# Fitting an antibody to a basic face of ribonuclease P protein

How do you hold on to a surface crowded with lysine and arginine? Their side chains are long, mobile and well hydrated, so burying them is costly unless the binder replaces the water they lose. This site on the ribonuclease P protein component from Micrococcales mixes such charges with small nonpolar residues on its strands, and an antibody Fv has to accommodate both.

Target sequence: MVVVQMRTHSMTDPGPTRVGFVVSKAVGDAVTRNRVKRILRHAVAARLSQIGEGQDIVIRALPSASHGVSTTGSRRLRAEVDTLLDRVCESSPSRPSPLVSR

Starting Fv: VH: QVQLQESGPGLVAPSQSLSITCTVSGFSLTDYVFNWVRQPPGKGLEWLGMIDQSGSTSYNSALKSRLSISKDNSKSQVFLKMNSLHTDDTARYYCAREYDDVLDYWGQGTTVTVSS VL: DIVLTQSPASLSASVGETVTITCRASGNVDNELAWYQQKQGKSPQLLVYYAFLLGDGVPSRFSGSGSGTQYSLKINSLQPDDFGSYYCQHFEGDSYTFGGGTKLEIK

Here is the predicted structure of the unmutated complex.
């Protein structure tokens, strides 16, 4: 339902991490798009501290993201964002080693 | 390979109607939103309106009463009609394809002069 | 309706200089803002969308920034091909608005 892309700032001033939410008319009408944007913002907000500074993040909603307005679809959309953010953050320690901490 | 080409009357008298055709190639008309934009000589860009994949339209509120946008998917054509022309409607008229809410491909535009 | 105010209206600069053009919105546009370049006698071309994303094939010396109501386009190391007009654009719901433009001229 979404694509996540992350890029380290190439500018001389790295600045804070920026997040862009690309939810176009391909996703649906204004009501659907606003619901999808809200879901994506909340999913990313919970993860910003783990991402750190100096990143540009783009979350692009595909047309199938329109299914995210239902209760079941909303849970799937959030889970997908979390999974994809884990993948783009894998070059940084984001959690303790499970074998050491237990 | 993506192309948009506008075709219009060139010179039109005041109070008449303007009709412009945008012919597209290299993609399906049913997959994209299309926009019309004009630019008076030496001035900035003004959005006129759009037609979405389903054929629903939206217009610049200042011009809405005079504008009509339609399309023919089988001919790969998008149409702009403007009624009750004034000399202030003299401009270069563009059609543009919309992707990700932005205008990624533009035609070369066609100049329309409204003059007696 | 959102009104976009660009500044400056015109700007003179030399090749190799860095310039910044601003676009101020009358209300929060939430990064739904694009920048277009129009060279003399040509159609506009997309430079930046969603405030900071570069369009395909756009050189990295172009960069967008801002949030809320204040946005900027920065052009590092001006090239001869960069002279022309620049427009910001906002899209809200099913309507679009362009800024008044900024003309960038060779000094």
């Amino acid at each position: 339902m979404v694509v996540v892309q992350m890029r380290t700032h190439s500018m001389t001033d790295p600045g804070p991490t920026r997040v862009g939410f690309v939810v176009s008319k391909a996703v649906g009408d204004a009501v659907t798009r606003n619901r999808v944007k809200r879901i994506l913002r909340h999913a990313v907000a919970a993860r910003l501290s783990q991402i750190g500074e100096g990143q540009d993040i783009v979350i692009r909603a595909l047309p199938s993201a329109s299914h995210g307005v239902s209760t079941t679809g909303s849970r799937r959309l959030r889970a997908e964002v979390d999974t994809l953010l884990d993948r783009v953050c894998e070059s940084s320690p984001s959690r303790p080693s499970p074998l050491v901490s237990r | 390979q993506v192309q948009l080409q506008e075709s219009g009357p060139g010179l039109v008298a005041p109070s008449q109607s303007l009709s412009i055709t945008c012919t597209v190639s290299g993609f399906s008309l049913t997959d994209y939103v299309f926009n019309w934009v004009r630019q008076p000589p030496g001035k900035g860009l003004e959005w006129l309106g759009m037609i979405d994949q389903s054929g629903s339209t939206s217009y610049n509120s200042a011009l809405k009463s005079r504008l009509s946008i339609s399309k023919d998917n089988s001919k790969s054509q998008v149409f702009l009609k403007m009624n009750s022309l004034h000399t202030d409607d003299t401009a270069r008229y563009y059609c543009a394809r919309e992707y990700d809410d932005v205008l990624d491909y533009w035609g070369q535009g066609t100049t329309v002069t409204v003059s007696s | 309706d959102i009104v976009l105010t660009q500044s400056p209206a015109s700007l003179s600069a030399s090749v190799g200089e860095t310039v910044t053009i601003t676009c101020r919105a009358s209300g929060n546009v939430d990064n739904e803002l694009a920048w277009y370049q129009q060279k003399q006698g040509k159609s506009p071309q997309l430079l930046v969308y969603y405030a900071f994303l570069l369009g395909d094939g756009v050189p990295s010396r172009f960069s967008g920034s801002g949030s809320g109501t204040q946005y900027s386009l920065k052009i590092n190391s001006l090239q001869p091909d960069d002279f022309g007009s620049y427009y910001c654009q906002h899209f809200e719901g099913d309507s679009y608005t362009f800024g008044g433009g900024t003309k960038l001229e060779i000094k």

All structures and binding changes here are computed predictions of each variant's interface, and none is measured. HC and LC mark the binder's heavy and light chains, and numbering runs sequentially along each chain.

## LC Asp30Gly + LC Tyr49Arg + LC Tyr50Glu

In the starting design, LC Asp30 forms a salt bridge with target Arg41, LC Tyr49 hydrogen-bonds to target Arg60, and LC Tyr50 rests against target Phe21 and Val22. With all three swapped, the variant seems, by prediction, to bind less strongly than the start.

It has no reliable placement on the target. Disturbing three interactions at once is probably too much, though the blame cannot be divided.

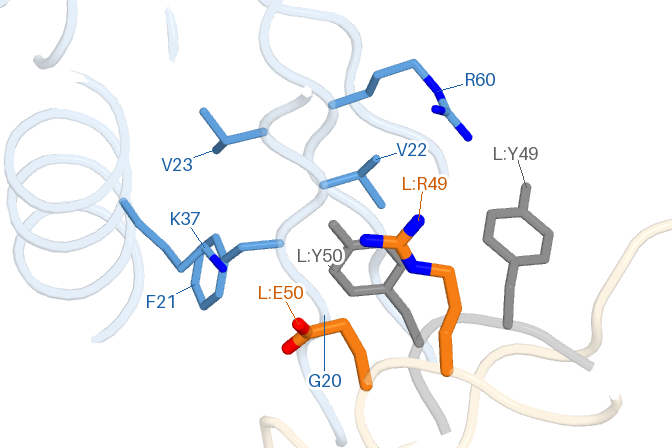
LC Tyr50Glu and LC Tyr49Arg near target Phe21, Val22 and Arg60, with old side chains in gray, new ones in orange and target residues in blue. Here and below, any dashes link polar atoms that lie close in one sampled model; only those that persist from model to model count as bonds in the text.

## LC Tyr50Ser

This swap changes only LC Tyr50, the CDR-L2 ring lying on target Phe21 and Val22. Predicted binding is impaired relative to the start.

Again no dependable arrangement emerges. Serine keeps a hydroxyl but has neither the reach nor the flat face of tyrosine, which suggests that the ring helps seat the binder on this strand.

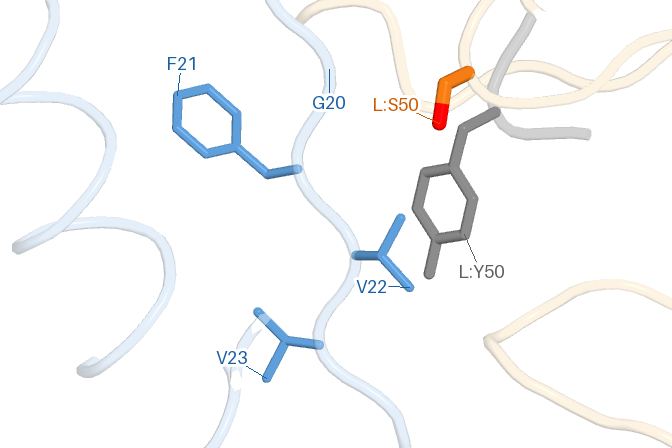
LC Tyr50Ser beside target Gly20, Phe21, Val22 and Val23.

## HC Val33Arg + HC Asp100Gln + HC Asp101Thr + LC Tyr50Leu

In CDR-H3, HC Asp100 touches target Val22 and pairs with Arg60, while HC Asp101 lies against target Ser24 and holds Lys25 by both backbone and charge. HC Val33 has no steady partner, and LC Tyr50 covers the strand. Against the start, the predicted advantage goes to the start.

The variant's position is uncertain. Removing two acids and adding an arginine plausibly suits a basic surface poorly, and losing the ring may compound that.

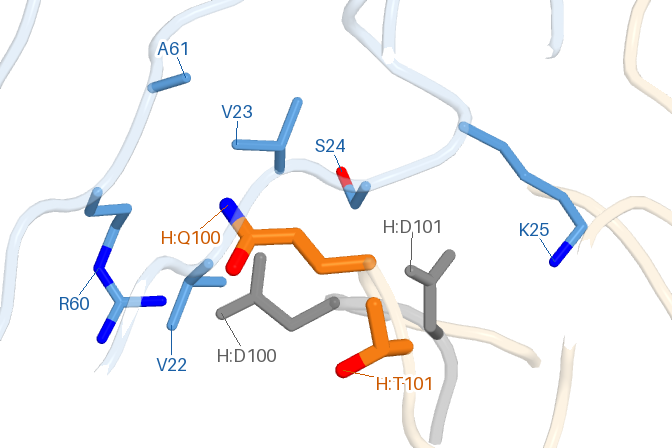
HC Asp100Gln and HC Asp101Thr, laid onto the earlier design's pose, near target Val22, Ser24, Lys25 and Arg60.

## LC Asp94Arg

LC Asp94, in CDR-L3, only grazes target Lys25. The binder with arginine here is a far stronger predicted hit than the start and becomes the best design so far.

The arginine also just grazes Lys25, so the contacts do not explain the gain. It does warn us against assuming that every acid helps against a basic target.

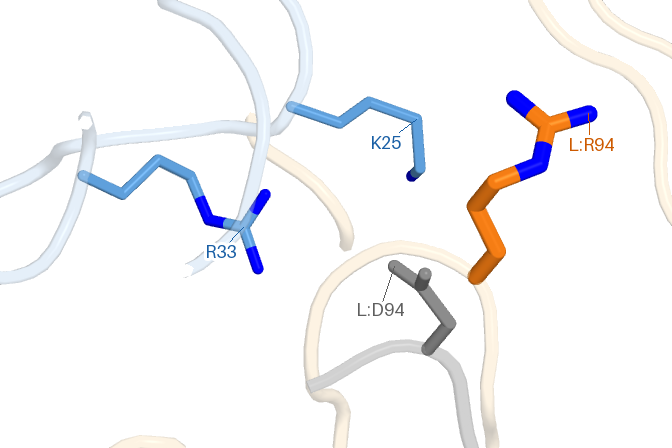
LC Asp94Arg with target Lys25 and Arg33.

## HC Val33Phe + HC Tyr99Arg + LC Leu53Trp

HC Val33 now brushes target Lys25, HC Tyr99 has no steady contact, and LC Leu53 sits on target Val58. The modelled variant appears to bind more strongly than the best design so far, and all three swaps are carried forward.

The binder shifts. LC Trp53 spreads across target Gln5 to Arg7 and Asp56 to Val58, the LC Leu54 backbone hydrogen-bonds to target Arg7, and LC Tyr50 reaches target Gly20. HC Phe33 takes over from HC Met50 against target Lys25, while HC Arg99 lands near the like charge of target Arg60. Broader packing may outweigh that repulsion, but no single swap can claim the gain.

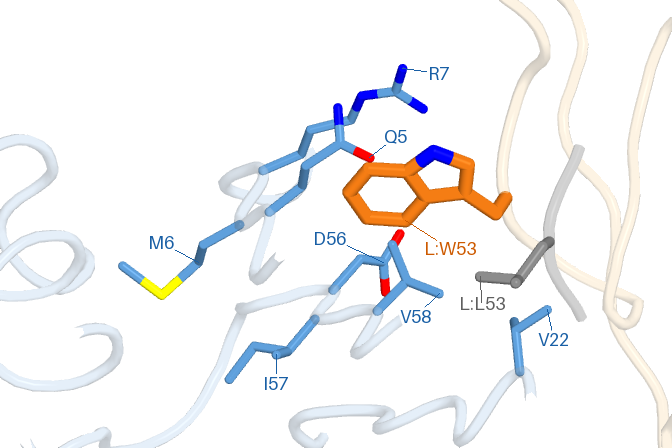
LC Leu53Trp with target Gln5 to Arg7 and Asp56 to Val58.

## HC Asp101His

Histidine replaces the aspartate that touches target Ser24 and grips the backbone and amine of Lys25. In computed binding, the variant is severely impaired compared with the best design so far.

No trustworthy complex forms. I suspect the bulkier, mostly neutral ring cannot reproduce the close hydrogen-bonding geometry at this backbone.

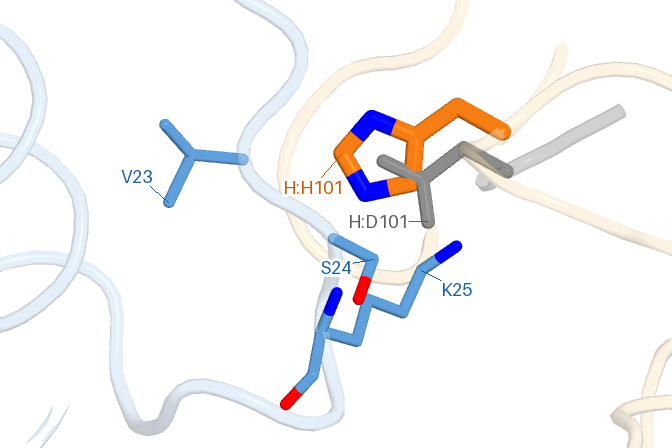
HC Asp101His beside target Val23, Ser24 and Lys25.

## LC Trp53Ile + LC Phe91Asp + LC Glu92Asp + LC Tyr96Leu

LC Trp53 spans two target strands. In CDR-L3, LC Phe91 skims target Lys25, LC Tyr96 hydrogen-bonds to it, and LC Glu92 has no steady partner. The prediction favors the best design so far over this variant.

LC Asp91 gains a salt bridge to Lys25 and HC Phe33 reaches target Ala26, but LC Leu96 loses contact, LC Ile53 keeps only target Val58, and the backbone bond to target Arg7 goes. The new ion pair apparently cannot cover the losses.

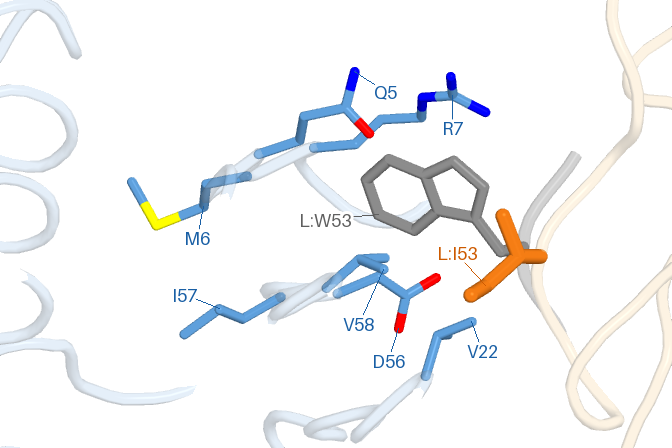
LC Trp53Ile near target Gln5 to Arg7 and Asp56 to Val58.

## HC Asp101Tyr + LC Tyr49Leu + LC Phe52Leu + LC Leu54Glu

HC Asp101 holds target Lys25, LC Phe52 covers target Arg18 to Gly20 and Asp56, and the LC Leu54 backbone bonds to target Arg7. LC Tyr49 now makes only glancing contacts. This binder is expected to be a far weaker hit than the best design so far.

Its placement is unresolved. A ring at HC 101 could be enough, judging by histidine, although the other swaps may contribute.

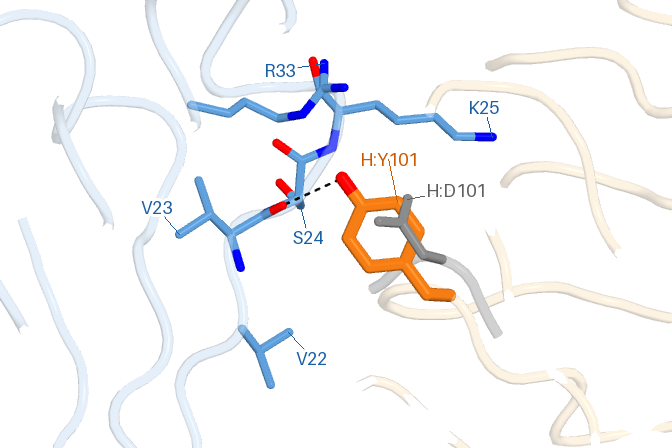
HC Asp101Tyr with target Val22 to Lys25 and Arg33.

## LC Gly93Asp

LC Gly93, in CDR-L3, scarcely meets target Lys25. The aspartate variant is predicted to bind about as strongly as the best design so far, and is not kept.

It does form a salt bridge with target Arg33. Perhaps the cost of dehydrating and ordering both side chains cancels the attraction.

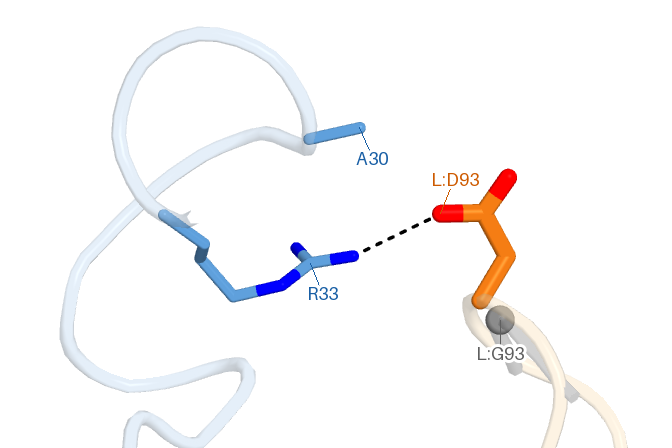
LC Gly93Asp with target Ala30 and Arg33.

## HC Phe33Trp + HC Asp100Met + LC Phe91Asp

HC Phe33 leans on target Lys25, LC Phe91 brushes it, and HC Asp100 meets target Val22 and Arg60. Modelled binding is greatly impaired relative to the best design so far.

There is no reliable structure to inspect. Methionine cannot pair with Arg60, which might leave the nearby HC Arg99 uncompensated, but the swaps around Lys25 could matter too.

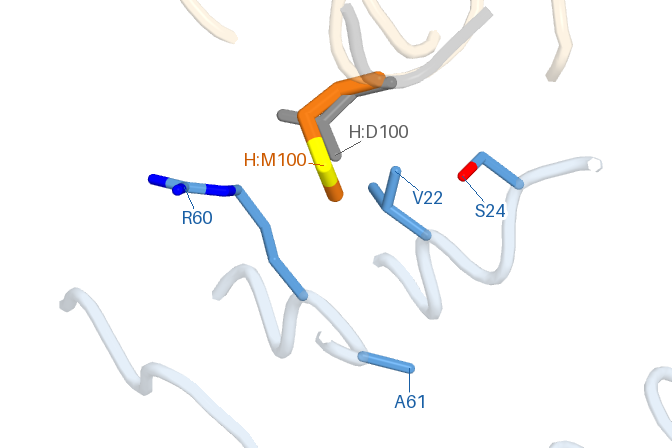
HC Asp100Met, laid onto the earlier design's pose, near target Val22, Ser24, Arg60 and Ala61.

## HC Gln53Asn + LC Trp53Ile + LC Glu92Asp

Neither HC Gln53 nor LC Glu92 touches the target steadily, whereas LC Trp53 covers the strands around target Met6 and Val58. Here the predicted advantage lies heavily with the best design so far.

The variant cannot be placed with confidence. Two of the swaps merely shorten side chains by a methylene, and the earlier contacts do not account for so large a drop.

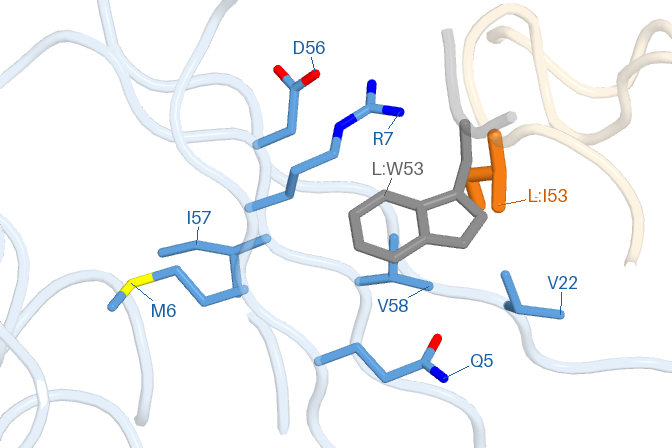
LC Trp53Ile among target Gln5 to Arg7, Val22 and Asp56 to Val58.

## LC Trp53Ile

Now the tryptophan bridging those strands is swapped alone. The binder is a comparable predicted hit to the best design so far, which keeps its tryptophan.

Isoleucine touches only target Val58, and the neighboring contacts with target Gly20 and Arg7 disappear. However, LC Tyr49 regains its hydrogen bond to target Arg60, and HC Arg99 no longer crowds that charge. These changes may balance. The swap alone therefore seems insufficient to explain the earlier losses in designs containing it.

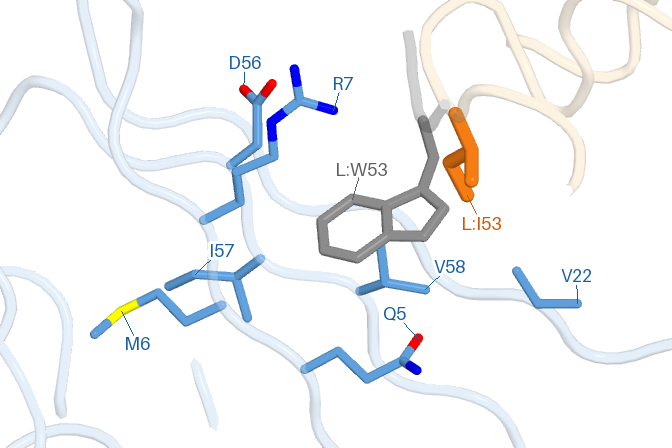
LC Trp53Ile facing target Gln5 to Arg7 and Asp56 to Val58.

## LC Trp53Glu

The same tryptophan, whose partners include target Arg7, Asp56 and Val58, becomes an acid. The computed variant seems to bind far less strongly than the best design so far.

Like isoleucine, glutamate keeps only Val58, and the Gly20 and Arg7 contacts go. The difference is probably chemical: a carboxylate is poorly suited to lying on valine near the target's own Asp56.

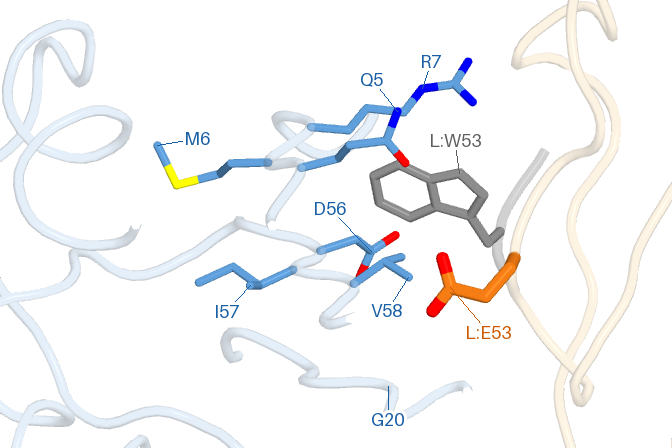
LC Trp53Glu with target Gln5 to Arg7, Gly20 and Asp56 to Val58.

## HC Phe33Trp + HC Met50Tyr + LC Phe52Glu

HC Phe33 presses on target Lys25, HC Met50 hardly reaches it, and LC Phe52 lies over target Arg18 to Gly20 and Asp56. Predicted binding is sharply impaired against the best design so far.

LC Glu52 pairs with Arg18, and HC Trp33 covers target Lys25 and Ala26. The binder shifts, gaining some packing through LC Tyr49 and Trp53, but LC Tyr50 leaves target Gly20 and Phe21, and LC Glu32 loses its salt bridge to target Lys37. An ion pair may be a poor substitute for aromatic cover, though that swap is not isolated.

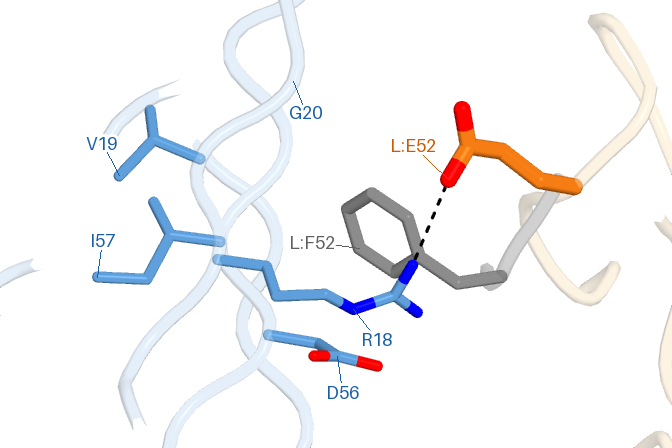
LC Phe52Glu beside target Arg18 to Gly20, Asp56 and Ile57.

## LC Val29Thr + LC Trp53Ile + LC Tyr96Leu

LC Val29 has no steady contact, LC Trp53 spans its two strands, and LC Tyr96 hydrogen-bonds to target Lys25. In the predicted comparison, the best design so far comes out ahead.

LC Ile53 retains target Val58, while neither LC Thr29 nor LC Leu96 engages. Since isoleucine alone is tolerated, suspicion falls on leucine, now present in two designs predicted to be weaker, without clearing threonine.

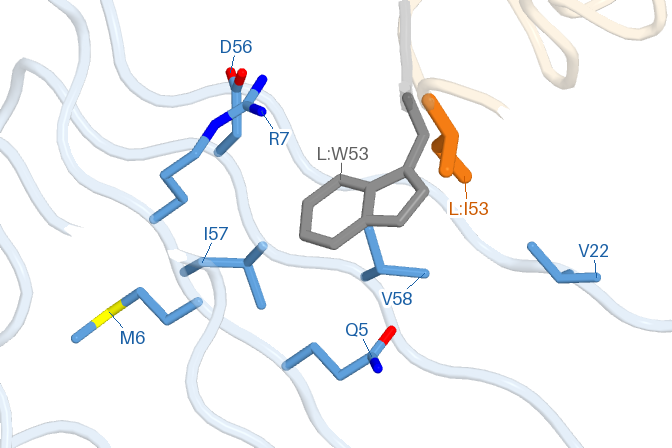
LC Trp53Ile alongside target Gln5 to Arg7 and Asp56 to Val58.

## HC Phe33Tyr + HC Asp101Glu + LC Tyr49Val + LC Phe91Tyr

HC Phe33 and Asp101 engage target Lys25, LC Phe91 skims it, and LC Tyr49 brushes target Gln5, Val22 and Arg60. This binder is a weaker predicted hit than the best design so far.

HC Tyr33 and Glu101 preserve their predecessors' contacts, but LC Tyr91 has no steady partner and LC Tyr50 comes off target Val22. Looser strand packing or strain from the longer acid could be responsible.

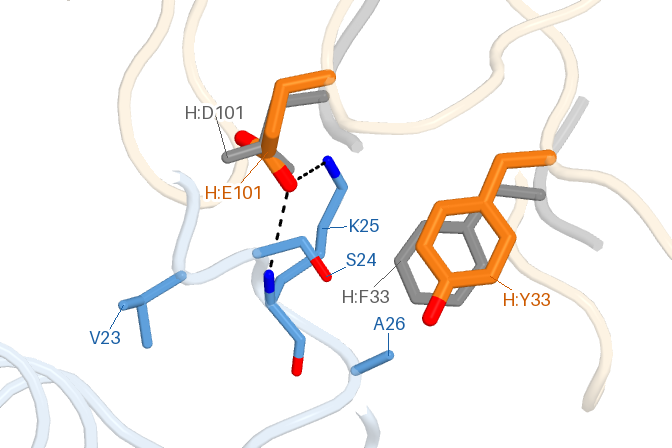
HC Asp101Glu and HC Phe33Tyr around target Val23 to Ala26.

## HC Asp101Ser

Serine replaces the aspartate at target Ser24 and Lys25. The variant is expected to bind far less strongly than the best design so far.

Serine only grazes both residues, losing the backbone hydrogen bond and the salt bridge, and added packing of LC Tyr96 on Lys25 does not compensate. It is probably too short, though this swap cannot separate reach from charge.

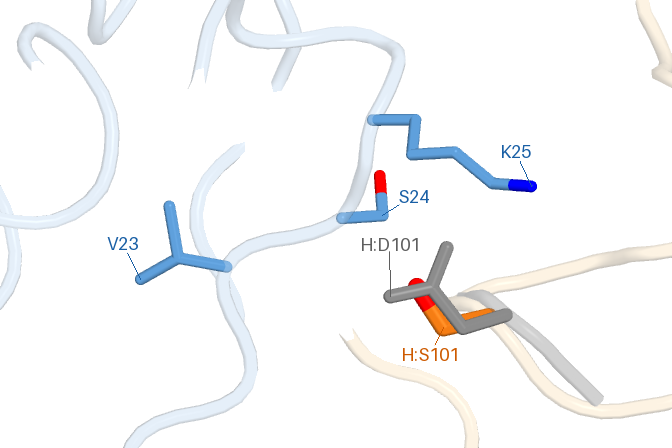
HC Asp101Ser beside target Val23, Ser24 and Lys25.

## HC Asp101Asn + LC Phe52Trp + LC Gly93Asp + LC Tyr96Gln

HC Asp101 and LC Tyr96 both bond to target Lys25, LC Gly93 brushes it, and LC Phe52 covers target Arg18 to Gly20 and Asp56. Predicted binding is improved over the best design so far, and all four swaps are kept.

HC Asn101 gives up the salt bridge but hydrogen-bonds to the backbone of target Val23 and Lys25. LC Trp52 covers the same patch as before, and LC Asp93 pairs with target Arg33 while touching Ala30 and bonding to its backbone. LC Gln96 only grazes Lys25, but LC Phe91 now packs there. LC Tyr49 replaces HC Asp100 on target Val22, and a backbone bond to target Arg18 is lost. Credit cannot be assigned, but backbone recognition at HC 101 appears to matter more than charge, at least in this company.

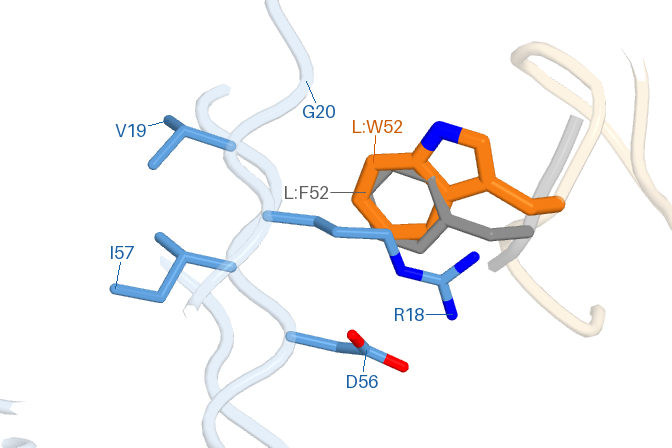
LC Phe52Trp with target Arg18 to Gly20, Asp56 and Ile57.

## What the target asks of a binder

That last design is the best overall, with far stronger predicted binding than the start. It carries HC Val33Phe + HC Tyr99Arg + HC Asp101Asn + LC Phe52Trp + LC Leu53Trp + LC Gly93Asp + LC Asp94Arg + LC Tyr96Gln.

Final Fv: VH: QVQLQESGPGLVAPSQSLSITCTVSGFSLTDYFFNWVRQPPGKGLEWLGMIDQSGSTSYNSALKSRLSISKDNSKSQVFLKMNSLHTDDTARYYCARERDNVLDYWGQGTTVTVSS VL: DIVLTQSPASLSASVGETVTITCRASGNVDNELAWYQQKQGKSPQLLVYYAWWLGDGVPSRFSGSGSGTQYSLKINSLQPDDFGSYYCQHFEDRSQTFGGGTKLEIK

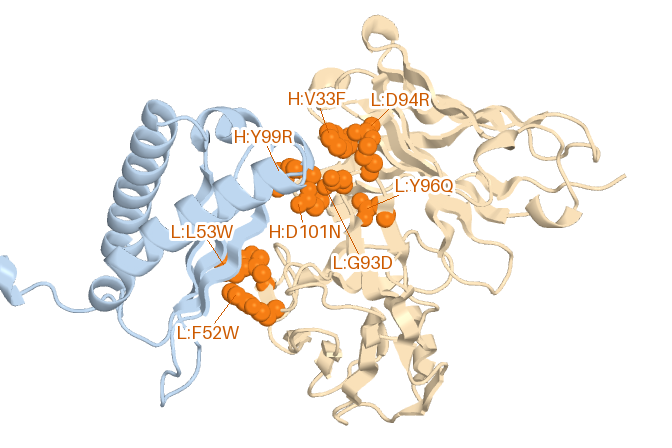
The final complex, with the target in pale blue, the binder in pale orange and side chains that differ from the start as orange spheres.

The predictions favor a nonpolar CDR-L2 over the target's strands: tyrosine at LC 50, an aromatic at LC 52, and tryptophan or isoleucine at LC 53. At HC 101 they favor the size and hydrogen bonding of aspartate or asparagine. In the final model, target Lys25 is flanked by HC Phe33 and LC Phe91 and paired with HC Glu98, while HC Asp100, LC Glu32, LC Asp56 and LC Asp93 meet target Arg60, Lys37, Arg7 and Arg33, respectively. Arginine is strongly preferred to aspartate at LC 94, for reasons the contacts leave open.

They argue against acids on the CDR-L2 packing face, against rings or serine at HC 101, and, less certainly, against leucine at LC 96. Even on this basic surface, they give no support to trading packing for another salt bridge.